Designing a minibinder against a Bacteroides TlpA family reductase

The target is a TlpA family protein disulfide reductase from Bacteroides, or possibly one domain of it. The binding site is a largely hydrophobic stretch of strands, flanked by helices and loops.

Target sequence: MKDTAGKEWGNAEVSGRPMVLNFWYTSCGPCIGEMPELNKWVELYPDVTYLATTFDSAAQIKKIVESRPFRFTQIADELFFFDTFHVSGMPVTILTDKKGIIRHIEEGTGMAKLRYMTDLLKRMVEE

Starting binder, 64 residues with three helices: PKPNRDDHMAIAVIIMEGLTVEQIEANIAFLERARRDASPEETEIRRIIDSLLRALREELRRRQ

Backbone model:
């Protein structure tokens, strides 16, 4: 799996750290709306892997991120979305702990959901 | 044995490569509970859970 900067991602790159996986697309208003809170996670908890995946191209991501910073590592052109996901349920966020165990899956966003995930992320970092 | 990339989310494949059988089983148990608890409006979470379960169950079989 390769990010938009050309880095390869395998198990060695994700193992031993909590991970936040965010499913989004560039015309998703709620996805964009949560980015400031997600960016705070990156600043507060740098020892976590932050991946954002979308079916949009790297060029489409760049257009948005130029004015709306999103500090997650970007995985573009994920064609698997056409076979598995519908855009109506985004964003989706998955949190895994240091041992690779899924601790939470969230569909949608909002302050209560973001607060819950923030508290969980903090606990996973401290475990 | 290698997970089948053509049939699964790339991130699921990457995670599974580093998990023990016990950790795979723990993830399956979590996902089964999440699947039962998903509301009708949570269509994407159900689809993601089903995709992850398929990948994890296949990997568990490969290790037997």
């Amino acid at each position: 799996m390769k990010d938009t900067a050309g880095k390869e991602w395998g198990n060695a790159e994700v193992s031993g750290r909590p991970m936040v996986l965010n499913f989004w697309y560039t015309s998703c208003g709620p996805c964009i709306g949560e980015m400031p809170e997600l960016n705070k996670w990156v600043e507060l908890y740098p020892d976590v892997t932050y991946l954002a995946t979308t079916f949009d191209s790297a060029a489409q991501i760049k257009k948005i991120v130029e004015s709306r910073p999103f500090r997650f590592t970007q995985i573009a052109d994920e064609l698997f979305f056409f076979d598995t996901f519908h855009v109506s349920g985004m964003p989706v966020t998955i949190l895994t702990d240091k041992k690779g165990i899924i601790r939470h899956i969230e569909e949608g966003t909002g302050m209560a959901k973001l607060r819950y995930m923030t508290d969980l992320l903090k606990r996973m970092v401290e475990e | 044995p290698k997970p089948n990339r053509d049939d699964h989310m790339a991130i699921a494949v990457i995670i599974m490569e580093g998990l023990t059988v016990e950790q795979i089983e723990a993830n399956i148990a979590f996902l089964e509970r999440a699947r039962r608890d998903a509301s009708p409006e949570e269509t994407e979470i159900r689809r993601i859970i089903d995709s992850l379960l398929r990948a994890l169950r296949e990997e568990l079989r490969r290790r037997q």

Every structure and every effect on binding described here is computed, and none is measured. Each design applies its edits to the parent sequence, the best binder so far.

What do P3L, F30L and S51N do to the starting binder?

Result: Computed binding goes down. In the binder's second helix, Phe30 lies along target residues Ile102 to Ile105, whereas leucine only grazes Ile101 and Ile102, and the binder shifts. The other edited positions make little or no contact, so the lost ring is the likeliest cause.

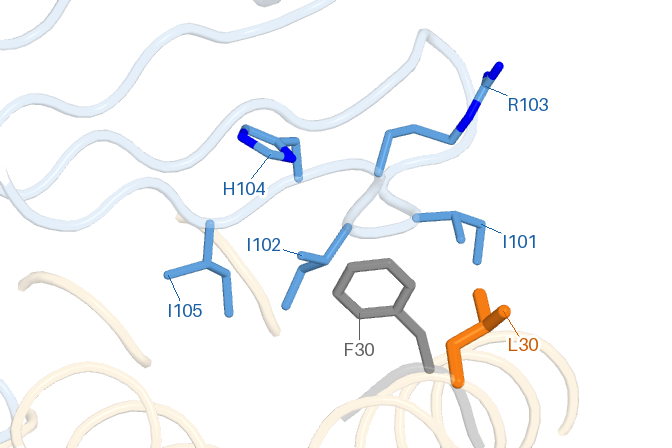
F30L beside target Ile101 to Ile105, with the old side chain gray, the new one orange and target residues blue. Throughout, dashed lines are the polar contacts of just the one model drawn; a bond that most other predictions lack is treated as absent in the text.

How does the binder respond to N27F and L52E?

Result: The modelled interface deteriorates sharply, with no reliable binding arrangement. Binder Asn27 hydrogen-bonds to the backbone of target Gly100 and Ile102, which a phenyl ring cannot do. L52E also puts a charge near the target's nonpolar Ile94 and Ile102, so either edit could be responsible.

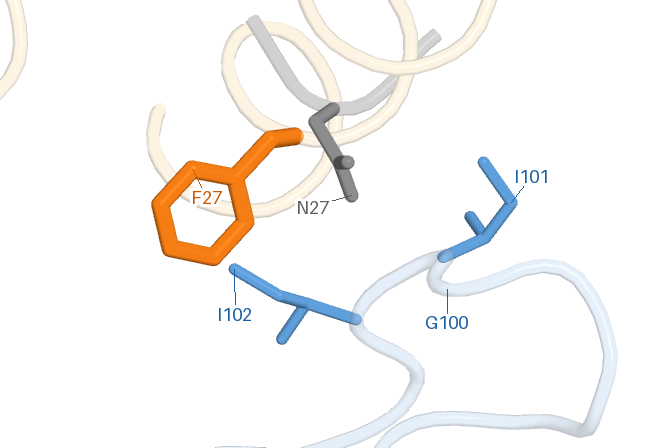
N27F, overlaid on the parent's pose, with target Gly100, Ile101 and Ile102.

What follows from E42N and I48Y?

Result: The pair is predicted to be deleterious. Ile48, in the binder's third helix, rests against target Phe23, Phe85 and Val92. Tyrosine keeps Phe85 but trades the others for Phe81 and Ile94, perhaps because its larger, more polar ring fits poorly. Binder position 42 stays peripheral.

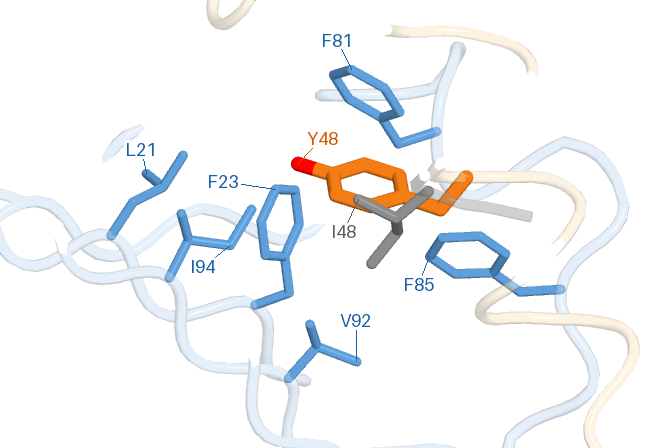
I48Y among target Phe23, Phe81, Phe85, Val92 and Ile94.

What happens with A10I and E44V?

Result: Computed binding goes up, and this design becomes the parent sequence. In the binder's first helix, Ile10 keeps alanine's contact with target Met1 and adds Ile75. Binder Val44 sits against target Gly89, giving up glutamate's hydrogen bonds to His86 and Glu107. Removing a negative charge near Glu107 may outweigh that loss, though the two edits are not separated here.

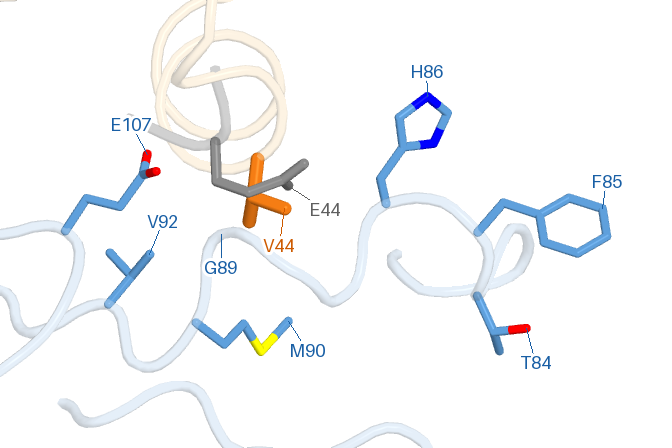
E44V near target Phe85, His86, Gly89 and Glu107.

How do I14P and E41K fare?

Result: The modelled interface deteriorates. Binder Ile14 touches target Gly10, Val14 and Met19, and its backbone hydrogen-bonds to Asn11. Proline retains only Met19 and the binder moves, plausibly because proline distorts the first helix. E41K removes just a faint contact with target Glu107.

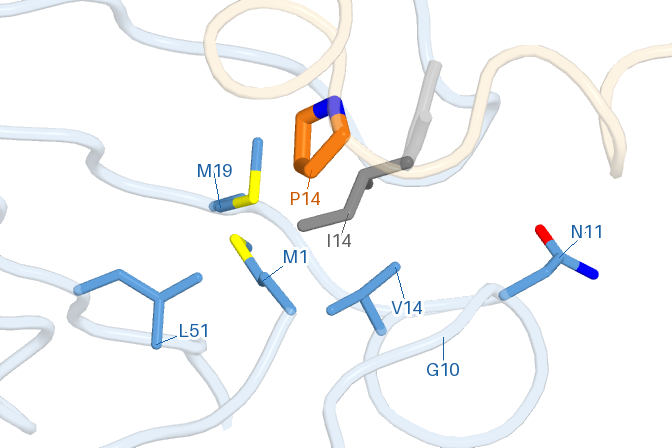
I14P with target Gly10, Asn11, Val14 and Met19.

What is the effect of M9L, E17Y and Q23F?

Result: Computed binding goes down steeply. Binder Tyr17 reaches target Val14, Met19, Lys99 and Gly100, where glutamate only skimmed Gly10 and Asn11. However, Q23F loses a hydrogen bond to the target's Lys99 backbone, and M9L exchanges target Phe80 for Leu21. The binder repositions, and its Ile11 leaves target Leu21 and Ile94. The new contacts apparently cannot replace those lost.

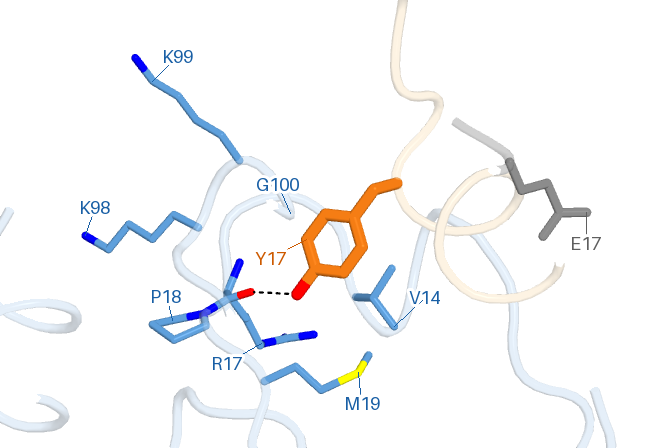
E17Y, with the old binder overlaid on the new pose, near target Val14, Arg17, Met19, Lys99 and Gly100.

What about F30E together with V44E?

Result: These edits are predicted to be deleterious. Binder Glu30 gives up the ring's packing along target Ile102 to Ile105, and the pose changes. Binder Glu44 hydrogen-bonds to target His86 but lies close to the like-charged Glu107. Lost packing and repulsion may both contribute.

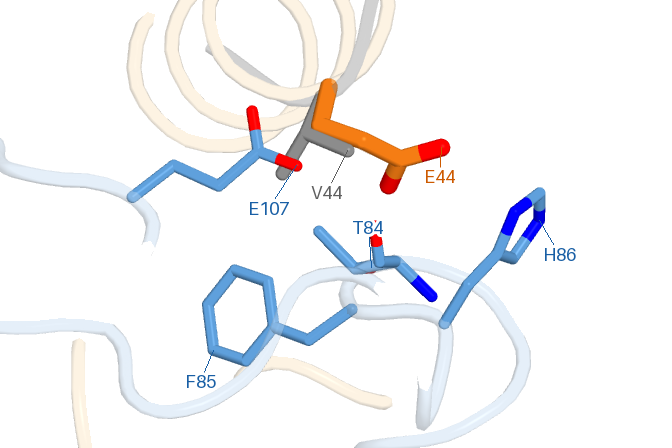
V44E, with the old binder overlaid on the new pose, beside target His86 and Glu107.

Where do L19T, Q23E and V44S lead?

Result: The combination is predicted to be neutral, and the parent sequence stays. Binder Glu23 loses the hydrogen bond to target Lys99, while binder position 19 remains marginal. Binder Ser44 hydrogen-bonds to target Gly89 and, through its backbone, to Glu107, which may compensate.

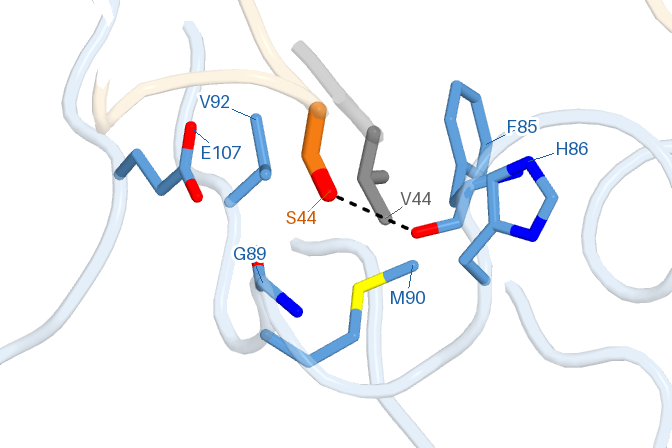
V44S with target Phe85, Gly89 and Glu107.

What do I10L, L31K and T43S bring?

Result: The modelled interface deteriorates severely, and the binder cannot be placed with confidence. In the parent sequence, Ile10 contacts target Met1 and Ile75, Leu31 contacts target Ile102, and Thr43 hardly engages. A lysine charge against hydrophobic Ile102 is a plausible cause, but it is not isolated.

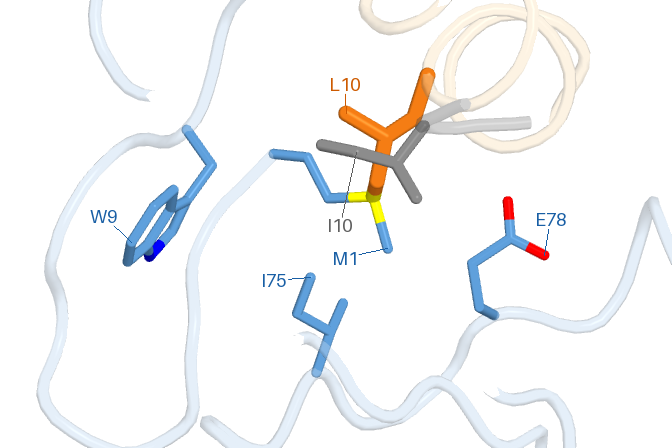
I10L near target Met1, Trp9, Ile75 and Glu78.

How does a design with E17R, N27K and F30Y compare?

Result: It is predicted to be strongly deleterious, leaving no dependable pose. Binder Glu17 is peripheral, but Asn27 and Phe30 both sit on the target segment around Ile102. Lysine probably cannot reproduce the short amide's backbone hydrogen bonds, and the effect of tyrosine's added hydroxyl is unresolved.

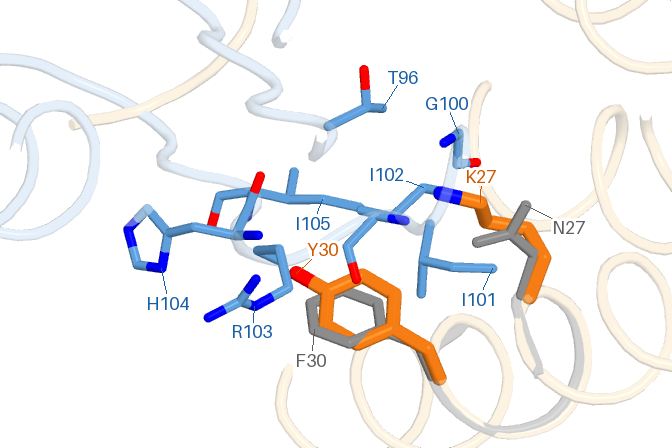
N27K and F30Y, overlaid on the parent's pose, along target Gly100 to Ile105.

What comes of L19W, N27L and I49N?

Result: Computed binding goes far down, and the binder's placement becomes uncertain. Leucine is close in size to binder Asn27, but its side chain cannot hydrogen-bond to target Gly100 and Ile102. Binder Leu19 and Ile49 touch the target only lightly, though replacing them could also disturb the fold.

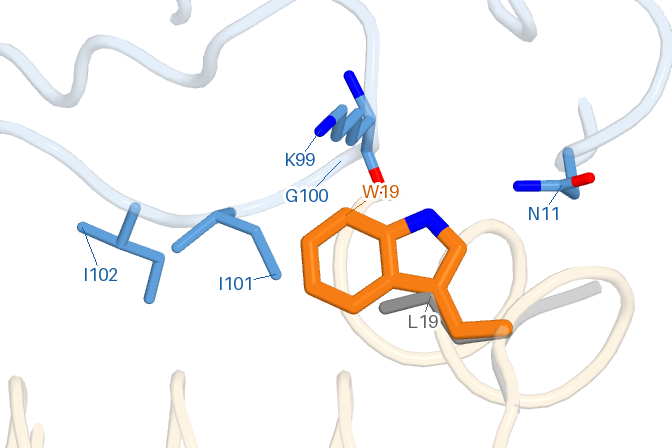
L19W, overlaid on the parent's pose, near target Asn11, Lys99 and Gly100.

What happens with I10A and I14A?

Result: Computed binding is essentially unchanged, and the parent sequence is kept. Binder Ala10 retains target Met1 but loses Ile75, and binder Ala14 merely brushes the surface. Binder Ile11 picks up target Met1, Leu51 and Ile75 while releasing Ile94, so repacking may make up for the smaller side chains.

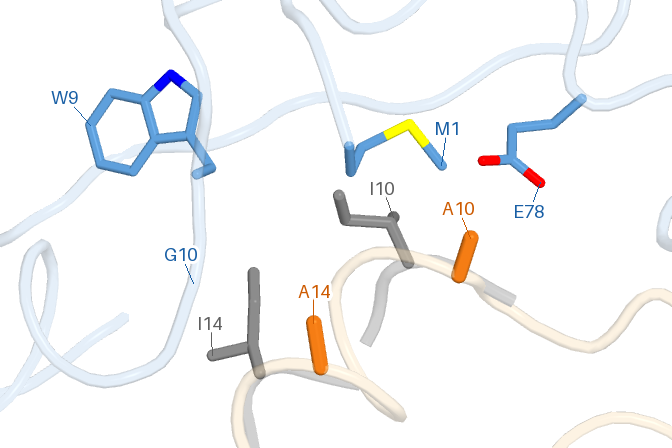
I10A and I14A, with the old binder overlaid on the new pose, near target Met1, Trp9, Gly10 and Glu78.

How do M9H, N27L and R47T affect the interface?

Result: The modelled interface deteriorates greatly, with no trustworthy pose. The binder again lacks the Asn27 amide, and its Met9, which lay against target Phe23 and Phe80, becomes more polar. Binder Arg47 had only grazed target His86. The recurring large losses when Asn27 is replaced suggest that it matters, although other edits always accompany the change.

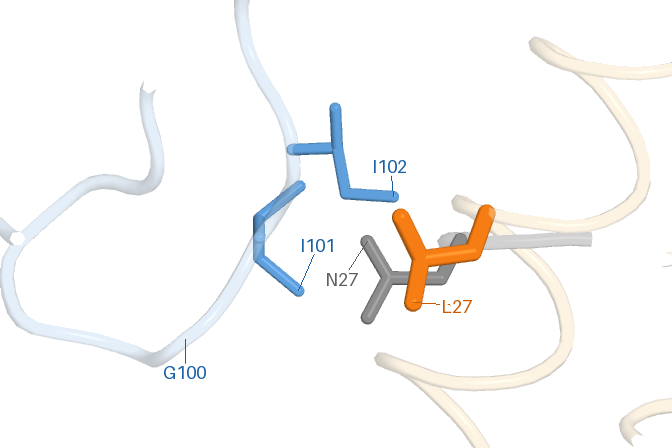
N27L, overlaid on the parent's pose, facing target Gly100, Ile101 and Ile102.

What do I15V, E17R and I45E do?

Result: Computed binding goes down. The shorter binder Val15 no longer reaches target Ile102, and binder Arg17 finds no steady partner. Binder Glu45 keeps isoleucine's contacts with target Ile105 and Glu107, but placing one acid beside another may be costly.

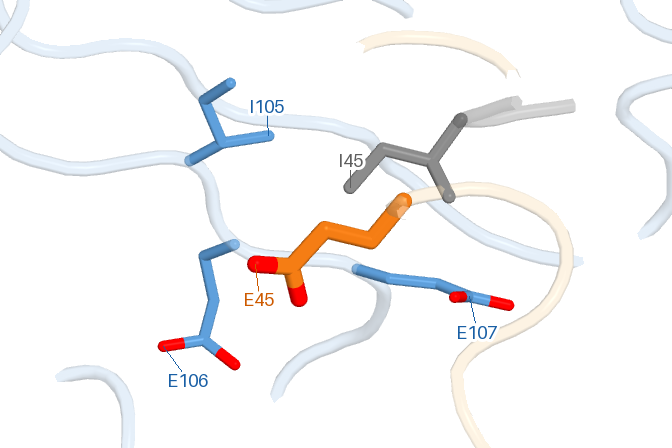
I45E beside target Ile105, Glu106 and Glu107.

What follows from I14S, G18T and R47W?

Result: The set is predicted to be highly deleterious. Binder Ser14 loses isoleucine's packing and backbone hydrogen bond, while Thr18 scarcely meets the target. Binder Trp47 settles on target Phe80 and Phe81, and in the altered pose binder Ile11 leaves target Leu21 and Ile94. Since alanine is tolerated at position 14, lost bulk alone is an unlikely explanation.

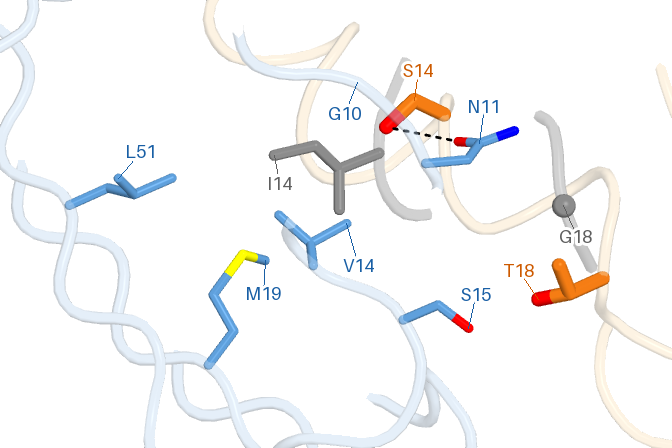
I14S and G18T near target Gly10, Asn11, Val14 and Ser15.

How does the binder respond to D7A, L19V and I45R?

Result: The edits are predicted to be beneficial and enter the parent sequence. Binder Arg45 keeps the packing against target Ile105 and adds a hydrogen bond to its backbone, and the positive charge may suit nearby Glu106 and Glu107. Binder Val19 now rests on target Asn11, while binder position 7 still makes no steady contact. No single edit can be credited.

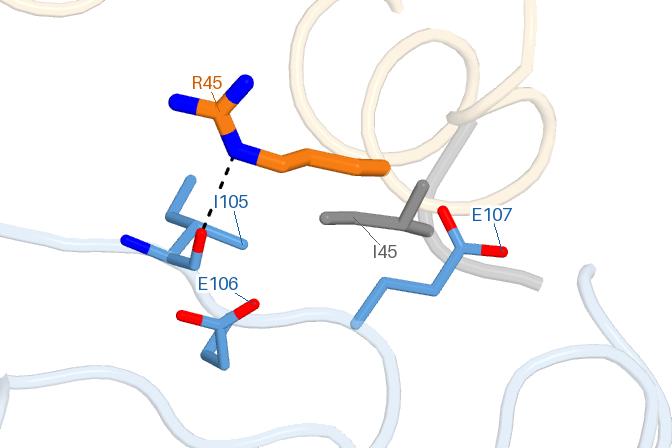
I45R beside target Ile105, Glu106 and Glu107.

The best design overall carries D7A, A10I, L19V, E44V and I45R. Its computed binding is better than the starting binder's, and its interface is predicted with confidence.

Final sequence: PKPNRDAHMIIAVIIMEGVTVEQIEANIAFLERARRDASPEETVRRRIIDSLLRALREELRRRQ

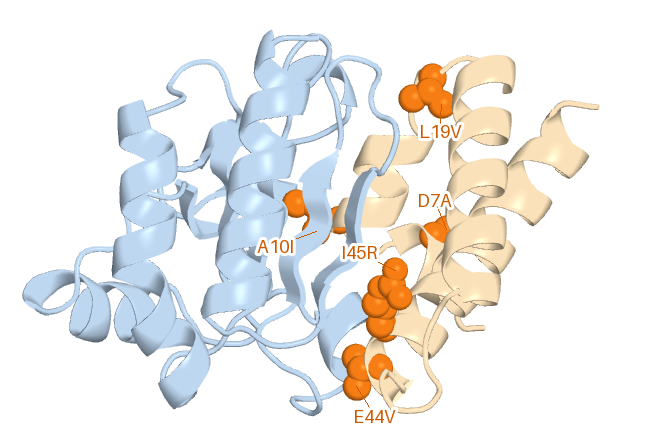
The final complex, with the target pale blue, the binder pale orange and side chains that differ from the start as orange spheres.

For this target, the predictions favor hydrophobic packing combined with hydrogen bonds to the target's backbone. Binder Met9, Ile11 and Ile48 supply nonpolar side chains for the patch around target Leu21, Phe81, Phe85, Val92 and Ile94. Binder Ile15, Leu31 and the aromatic Phe30 gather around target Ile102, where the small amide of binder Asn27 bonds to the backbone. Near target Glu107, the favored designs have a small uncharged residue at binder position 44 and arginine at 45. Binder positions 10 and 14 tolerate alanine together.

As far as combined edits can show, the predictions argue against replacing binder Asn27 or Phe30, against acids at 44 or 45, and against charges at 31 or 52. They also suggest caution with proline at 14 and with large aromatics at 17, 47 or 48, whose new contacts come with the loss of existing ones.